# Antibody variants against the acyl carrier protein AcpK

The target is AcpK, an acyl carrier protein of polyketide biosynthesis from Actinomycetes.

Target sequence: MNEAEIFALIRAQLIEIVPEAADVEITLDHSMRDLGANSIDRMDVVITVQDELGIKVPNAELTRANDLRSLVELFSAHASAHA

The binder is an antibody Fv, numbered sequentially along each of its heavy and light chains.

Starting design: VH: QVQLVQSGAEVKKPGASVKVSCKASGYTFTKYDINWVRQATGQGLEWMGWISPLVGVTGYAQKFQGRVTMTRNTSISTAYMELSSLRSEDTAVYYCARDGPRKLSQQLPYWGQGTTVTVSS VL: QSVLTQPPSVSAAPGQKVTISCSGSSSNIGLGAVSWYQQLPGTAPKLLIYDNNKRPSGIPDRFSGSKSGTSATLGITGLQTGDEADYYCGTDDYDPTDDMVFGGGTKLTVL

The two are predicted to dock like this:
Amino acid sequence: MNEAEIFALIRAQLIEIVPEAADVEITLDHSMRDLGANSIDRMDVVITVQDELGIKVPNAELTRANDLRSLVELFSAHASAHA
Amino acid sequence: QVQLVQSGAEVKKPGASVKVSCKASGYTFTKYDINWVRQATGQGLEWMGWISPLVGVTGYAQKFQGRVTMTRNTSISTAYMELSSLRSEDTAVYYCARDGPRKLSQQLPYWGQGTTVTVSS
Amino acid sequence: QSVLTQPPSVSAAPGQKVTISCSGSSSNIGLGAVSWYQQLPGTAPKLLIYDNNKRPSGIPDRFSGSKSGTSATLGITGLQTGDEADYYCGTDDYDPTDDMVFGGGTKLTVL
């Protein structure tokens, strides 16, 4: 799964959990926080994406992701290492 | 330079409501959450909730659910916190605080000067 | 509701080192990044440490943070009388009650 596909997955899961996120055009410069996700919402998105990619990202790395761009890059890097 | 300037001190009677404003400057208002934190005299910090100004979504601390409303007006870069059914225990300094870089974990690098709310008969 | 436990007070002489502990649980410190705040008398809190051990610009390196398991520690070396303040830890809470929690605070007295 390439970065564009990972971004699309995150966006779809975020909109499902926080419907208000669909009120704006979601970009890689947004974060889950500024799109209205609470702590549980953000964890749900992370778990779903990890399950879809068949990976596990250490929590310490996840807490450093600043925006959707860095989150996509982080998931992509771990998915490539497992391939 | 990031600044958060809050409205002035309030004196209220029990049962009334108070609405505190927080005007943000020095950054793009819709890019960061605004948190509200209060502190009674001689007590610790108590998180009340946050608002995402971009989409208007809020998350309230369980203790304040049903009594607190957080809103914003993006055209004037201002966040609001309204607390209803005031009691003497609500006497505190109320702070707004902006979160840091948009990380999964929350941090509060910028704080307003605080607004003192006194609830007395 | 998760409560981060801090000692109510600590004290030490100028020039000494002090540590302040913050004990939490698997749902908060165990999963989240820890931040620390200094509150000087009569002022708003100020961020000292974020992401467990990072300092914002302008915070001297005599302030340090660490996290192990469900506990975090703030270290202050070379104590100065101006360090006399209240110190709070904070982190996200992934228990579905609150998104953020603070510790009860620790008063540092510099003797």
């Amino acid at each position: 799964m390439n970065e564009a596909e990972i971004f699309a997955l995150i966006r779809a899961q975020l909109i499902e959990i926080v419907p208000e996120a669909a009120d704006v055009e979601i970009t890689l410069d947004h974060s889950m926080r500024d799109l209205g996700a609470n702590s549980i919402d953000r964890m749900d998105v992370v778990i779903t994406v990890q399950d879809e990619l068949g990976i596990k990202v250490p929590n310490a790395e996840l807490t450093r992701a600043n925006d959707l761009r860095s989150l996509v890059e982080l998931f992509s890097a771990h998915a490539s290492a497992h391939a | 330079q990031v600044q958060l300037v809050q409205s002035g001190a309030e004196v209220k009677k029990p049962g009334a409501s108070v609405k505190v404003s927080c005007k943000a400057s020095g950054y793009t208002f819709t890019k960061y959450d605004i948190n509200w934190v209060r502190q009674a005299t001689g007590q610790g910090l108590e998180w009340m909730g946050w608002i995402s100004p971009l989409v208007g979504v809020t998350g309230y601390a369980q203790k304040f659910q049903g009594r607190v409303t957080m809103t914003r007006n993006t055209s004037i870069s201002t966040a609001y916190m309204e607390l209803s059914s005031l009691r003497s225990e609500d006497t505190a300094v109320y702070y707004c605080a902006r979160d840091g870089p948009r990380k999964l974990s929350q941090q509060l690098p910028y704080w307003g000067q605080g607004t003192t709310v006194t609830v007395s008969s | 509701q998760s409560v981060l436990t801090q000692p109510p007070s600590v004290s030490a002489a100028p020039g000494q080192k002090v540590t302040i502990s913050c004990s939490g649980s698997s749902s908060n410190i165990g999963l989240g990044a820890v931040s620390w705040y200094q509150q000087l008398p009569g002022t708003a809190p100020k961020l000292l440490i974020y992401d467990n051990n990072k300092r914002p610009s302008g915070i001297p390196d005599r302030f340090s943070g660490s996290k192990s398991g469900t506990s975090a520690t703030l270290g202050i070396t070379g104590l100065q009388t101006g360090d006399e303040a209240d110190y709070y830890c904070g982190t996200d809470d992934y228990d579905p009650t609150d998104d953020m929690v603070f510790g009860g605070g620790t008063k540092l007295t510099v003797l």

The site on the target spans helices and loops. It includes hydrophobic V24 and L35, charged R33 and D34, a stretch from G36 to M43, and another from N59 to N66.

Structures and outcomes alike are computed, with nothing measured in a lab. Each step modifies the running best, and its replacements carry forward only if the prediction improves.

Step 1. After L to W at heavy position 54, predicted affinity is far lower. The leucine, in CDR-H2, rests against target V24 and D34. The variant cannot be placed reliably, perhaps because the indole is too large for this spot.

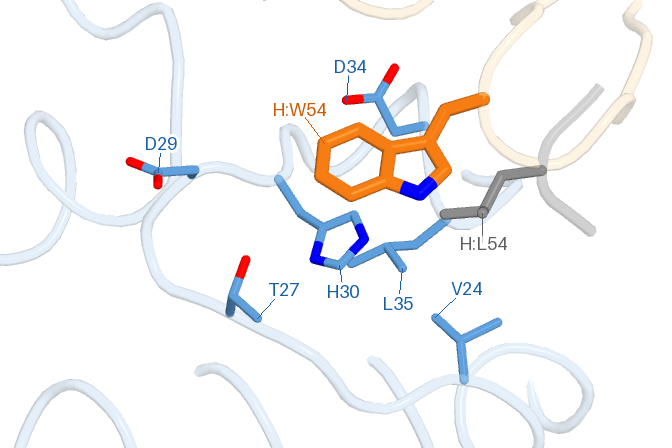
L to W at heavy position 54 is shown with the old side chain gray, the new one orange, and target residues including V24, D34 and L35 blue. In every panel, a dashed line is a polar contact in that particular model; the description keeps to bonds found in a majority of the models.

Step 2. Next to the running best, the variant with K to R at heavy position 31 and S to H at heavy position 52 is predicted to bind far worse. The lysine only grazes target D29 and D34, while the serine hydrogen-bonds to the D34 backbone. Histidine may crowd that bond, but the variant's placement is uncertain and neither replacement is isolated.

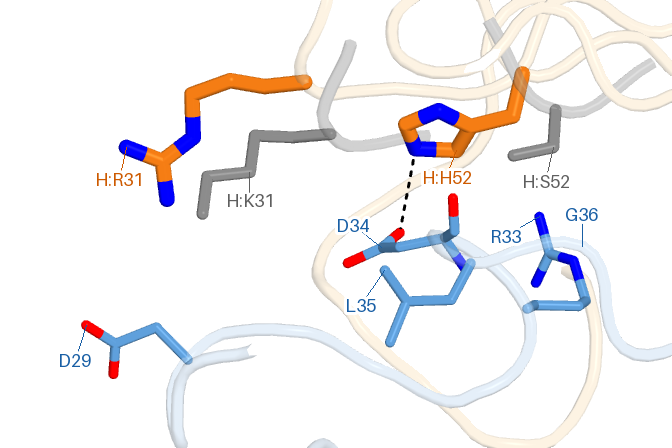
S to H at heavy position 52 and K to R at heavy position 31 appear with target D29, R33 and D34.

Step 3. Under S to K at heavy position 105, modelled affinity moves sharply downward. This CDR-H3 serine hydrogen-bonds to target R33 through its backbone. Lysine has the same backbone yet yields no dependable complex, suggesting that its length or positive charge is unwelcome beside an arginine.

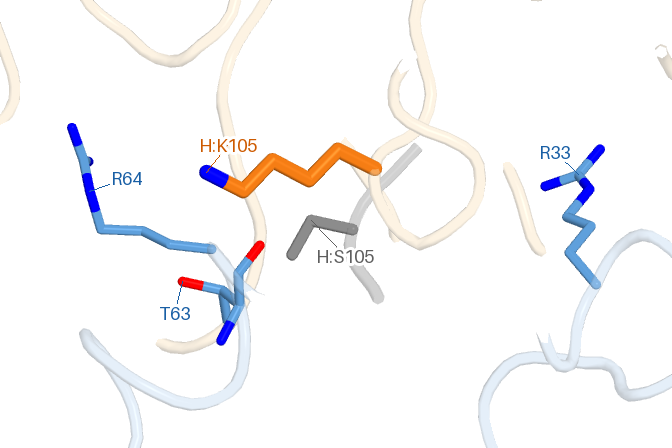
S to K at heavy position 105 appears with target R33, T63 and R64.

Step 4. The binder with L to I at both heavy position 54 and light position 31 is predicted to fall far short of the running best. The heavy leucine lies against target V24 and D34, and the light leucine's backbone bonds to target N59. The variant has no clear binding arrangement. Branching closer to the backbone may spoil the fit at either position.

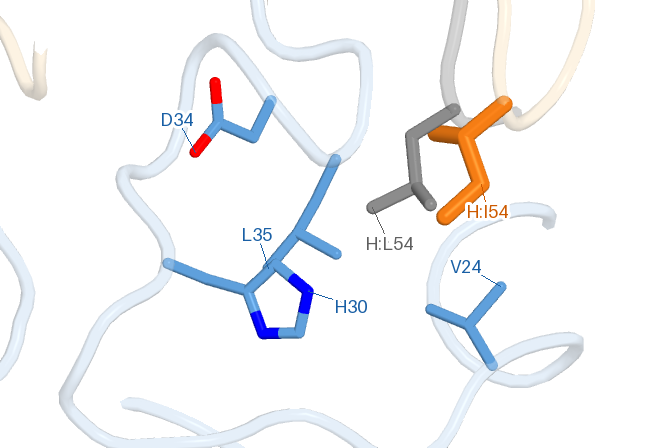
L to I at heavy position 54 appears with target V24, D34 and L35.

Step 5. Introducing S to V at heavy position 52 is expected to make binding much weaker. Valine lacks the hydroxyl that serine offers the backbone of target D34, and no reliable complex emerges. Together with step 2, this suggests a need for a small polar side chain. The starting design remains the running best.

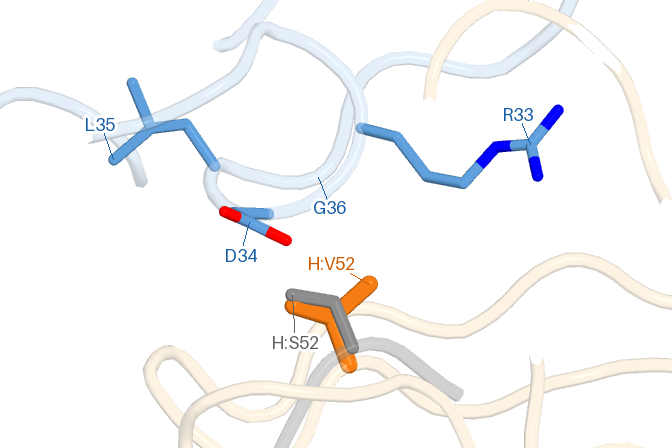
S to V at heavy position 52 appears with target R33 through G36.

Step 6. After Q to T at heavy position 106 and K to E at light position 54, predicted affinity is higher. Glutamine leans on target R33, whereas threonine hydrogen-bonds to it. In CDR-L2, a positive charge near target R64 gives way to a salt bridge. Either replacement could explain the gain, and both carry forward.

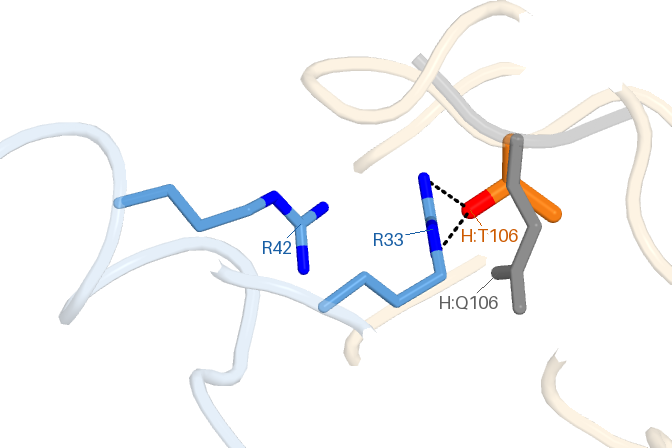
Q to T at heavy position 106 appears with target R33 and R42.

Step 7. Next to the running best, the variant with Y to W at light position 94 and D to N at light position 95 is predicted to bind worse. Tryptophan keeps tyrosine's contacts with target S39 and M43 and adds a hydrogen bond to the S39 backbone. Asparagine loses only aspartate's faint contact with target I40. These contacts do not explain the decline.

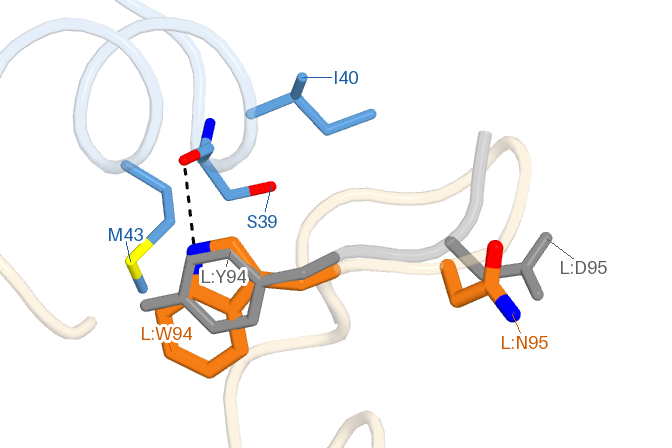
Y to W at light position 94 and D to N at light position 95 appear with target S39, I40 and M43.

Step 8. Under L to N at heavy position 104, computed affinity moves upward. Leucine sits against target R42 and L62, its backbone bonding to R42. Asparagine instead hydrogen-bonds to the backbone of target L62 and A65 and touches T63. An amide seems to suit this exposed backbone, even though the salt bridge from light D92 to target R42 drops out. The replacement is kept.

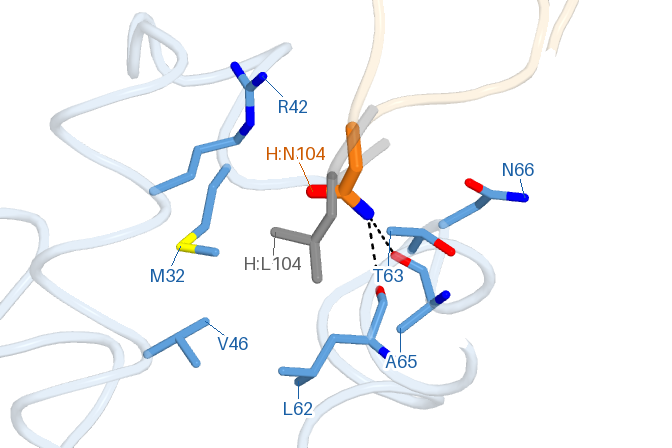
L to N at heavy position 104 appears with target R42, L62, T63 and A65.

Step 9. The binder with K to G at heavy position 31 and L to F at heavy position 54 greatly underperforms the running best in the prediction. Glycine loses the hydrogen bond that lysine now makes to the backbone of target D29. Phenylalanine keeps leucine's contacts with target V24, H30 and L35 but loses D34. Either loss may matter.

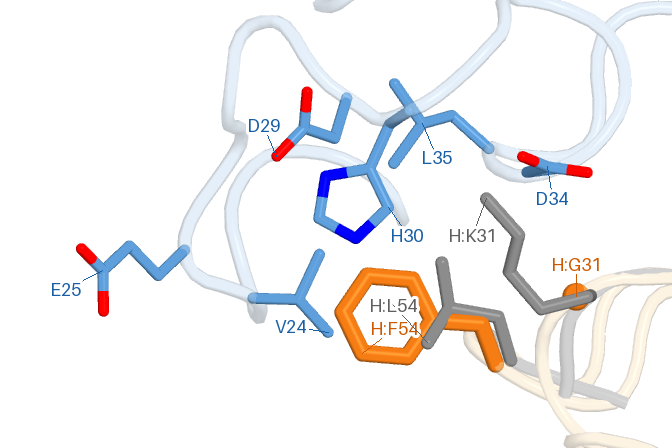
L to F at heavy position 54 and K to G at heavy position 31 appear with target V24, D29 and D34.

Step 10. Introducing K to G at heavy position 103 and D to S at light position 95 is expected to tighten binding. Lysine's salt bridge with target D34 goes, but glycine makes backbone-to-backbone hydrogen bonds with target R33, A65 and N66, and neighbouring heavy R102 gains bonds to target R64 and N66. Glycine's flexibility may let the loop settle closer. The serine brushes target I40, where aspartate has no steady contact. The effects cannot be separated, and both replacements are kept.

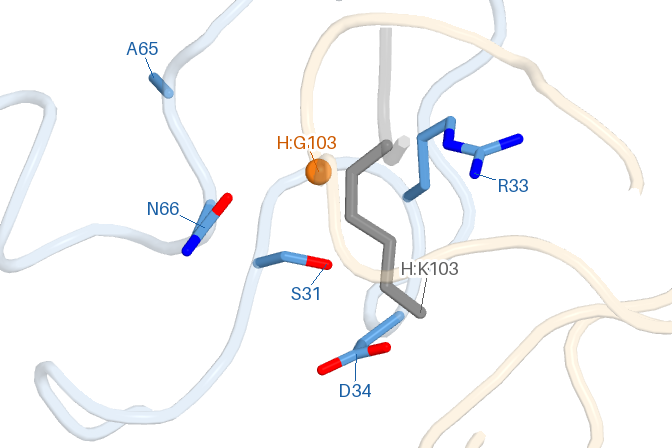
K to G at heavy position 103 appears with target R33, D34, A65 and N66.

Step 11. After W to I at heavy position 50 and N to E at light position 53, predicted affinity is far lower. Tryptophan's broad ring covers target G36, A37 and N38, while isoleucine makes no lasting contact. Glutamate, despite its complementary charge, trades asparagine's hydrogen bond to target R64 for a glancing touch. Both losses could contribute.

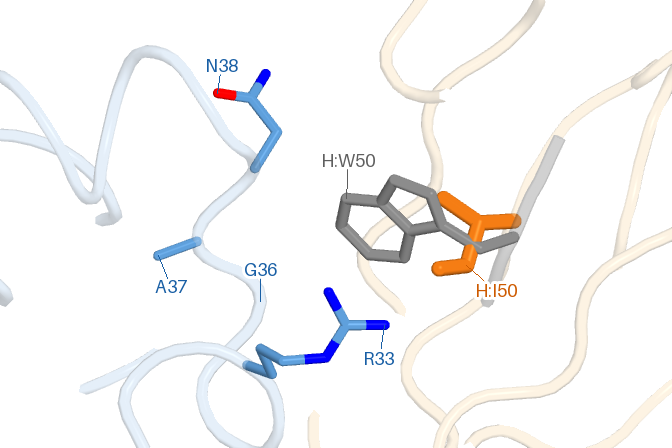
W to I at heavy position 50 appears with target G36, A37 and N38.

Step 12. Next to the running best, the variant with D to N at light position 99 is predicted to bind far worse. Aspartate touches target N38 and hydrogen-bonds to both the side chain and backbone of target S39. Asparagine loses the backbone bond, and heavy R102 also releases target R64. A carboxylate's two acceptor oxygens probably suit this spot better than an amide.

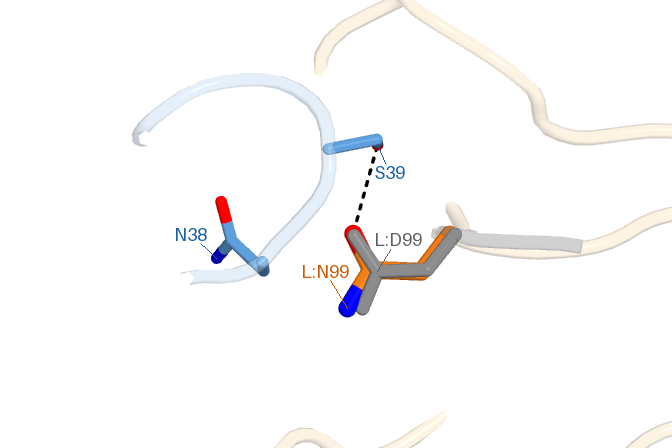
D to N at light position 99 appears with target N38 and S39.

Step 13. Under R to K at heavy position 102, modelled affinity falls steeply. Arginine bonds to target N66 and the R64 backbone. Lysine turns instead to target D29, S31 and D34, while heavy K31 loses its bonds to D29 and D34. Charge alone apparently cannot substitute for arginine's hydrogen-bonding geometry.

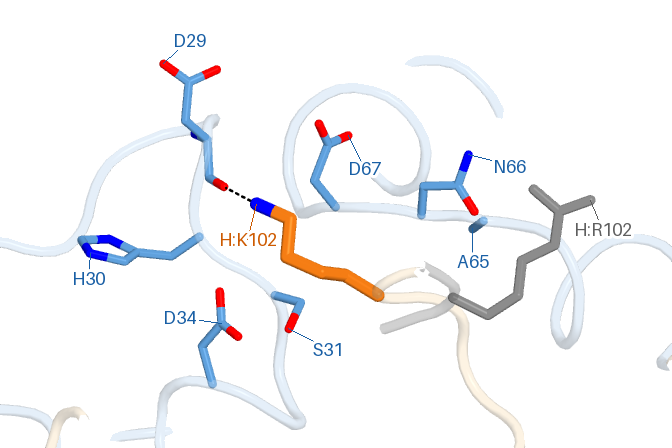
R to K at heavy position 102 appears with target D29, D34 and N66.

Step 14. The binder with V to Y at heavy position 55 is predicted to trail the running best by a wide margin. Valine nestles against target E20, V24 and L35. Tyrosine keeps only V24 of these and bonds to target H30, while heavy K31 and heavy W50 lose contacts. The larger ring seems to disturb the surrounding fit.

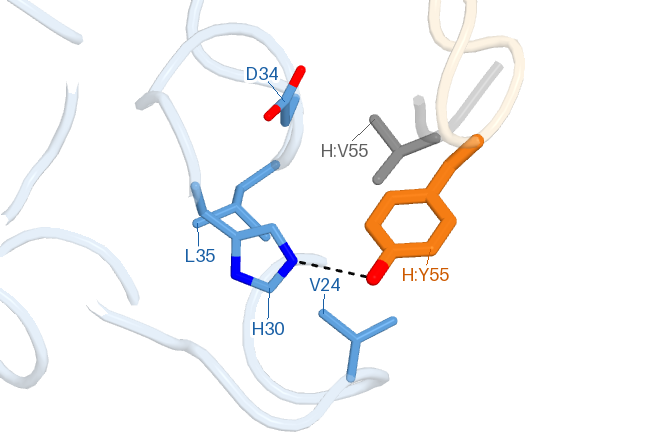
V to Y at heavy position 55 appears with target V24, H30 and L35, with the old binder overlaid on the new pose.

Step 15. Introducing D to A at heavy position 99 is expected to weaken binding greatly. Aspartate forms a salt bridge with target R33. Alanine makes no stable contact and the binder shifts, suggesting that this bridge helps fix its orientation.

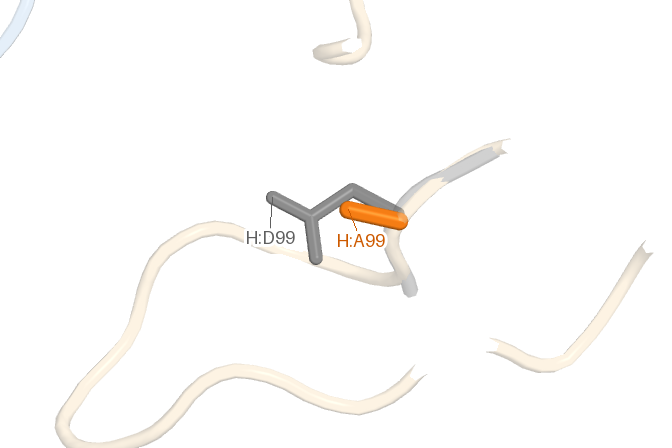
D to A at heavy position 99 appears with the old binder overlaid on the new pose and no target residue near enough to draw.

Step 16. After D to I at light position 92 and Y to L at light position 94, predicted affinity is far lower. In the running best, the aspartate again pairs with target R42, and the tyrosine lies against target S39 and M43. The variant cannot be positioned with confidence. Losing the charge, the ring or both may be responsible.

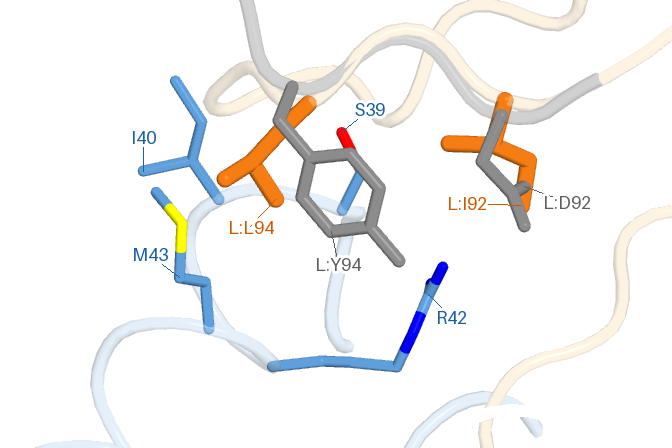
Y to L at light position 94 and D to I at light position 92 appear with target S39, R42 and M43, with the variant overlaid on the earlier pose.

The best design overall comes from step 10 and is predicted to bind far better than the start, with a confidently modelled interface. Its replacements leave it with heavy G103, N104 and T106 and light E54 and S95.

Final design: VH: QVQLVQSGAEVKKPGASVKVSCKASGYTFTKYDINWVRQATGQGLEWMGWISPLVGVTGYAQKFQGRVTMTRNTSISTAYMELSSLRSEDTAVYYCARDGPRGNSTQLPYWGQGTTVTVSS VL: QSVLTQPPSVSAAPGQKVTISCSGSSSNIGLGAVSWYQQLPGTAPKLLIYDNNERPSGIPDRFSGSKSGTSATLGITGLQTGDEADYYCGTDDYSPTDDMVFGGGTKLTVL

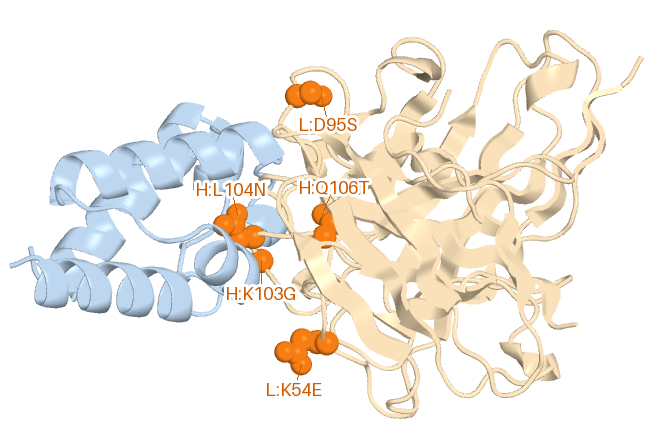
The final complex shows the target in pale blue, the binder in pale orange, and side chains that differ from the start as orange spheres.

The predictions favor acidic or polar partners for the target's arginines: heavy D99 and T106 for target R33, light N53 and E54 for target R64, and light D92 for target R42. They also favor hydrogen bonds to the target's backbone, from a small serine at heavy 52, arginine, glycine and asparagine at heavy 102 to 104, and aspartate at light 99.

For packing, they favor a broad ring at heavy W50, modest aliphatic side chains at heavy L54 and V55, and tyrosine at light 94. The evidence is firmest where a replacement is tested alone, at heavy 52, 54, 55, 99, 102, 104 and 105 and light 99. The predictions argue against bulky rings at heavy 52, 54 and 55, lysine at heavy 105, and removing the acid at position 99 of either chain. Even conservative replacements can be costly when they alter a hydrogen bond to the target's backbone.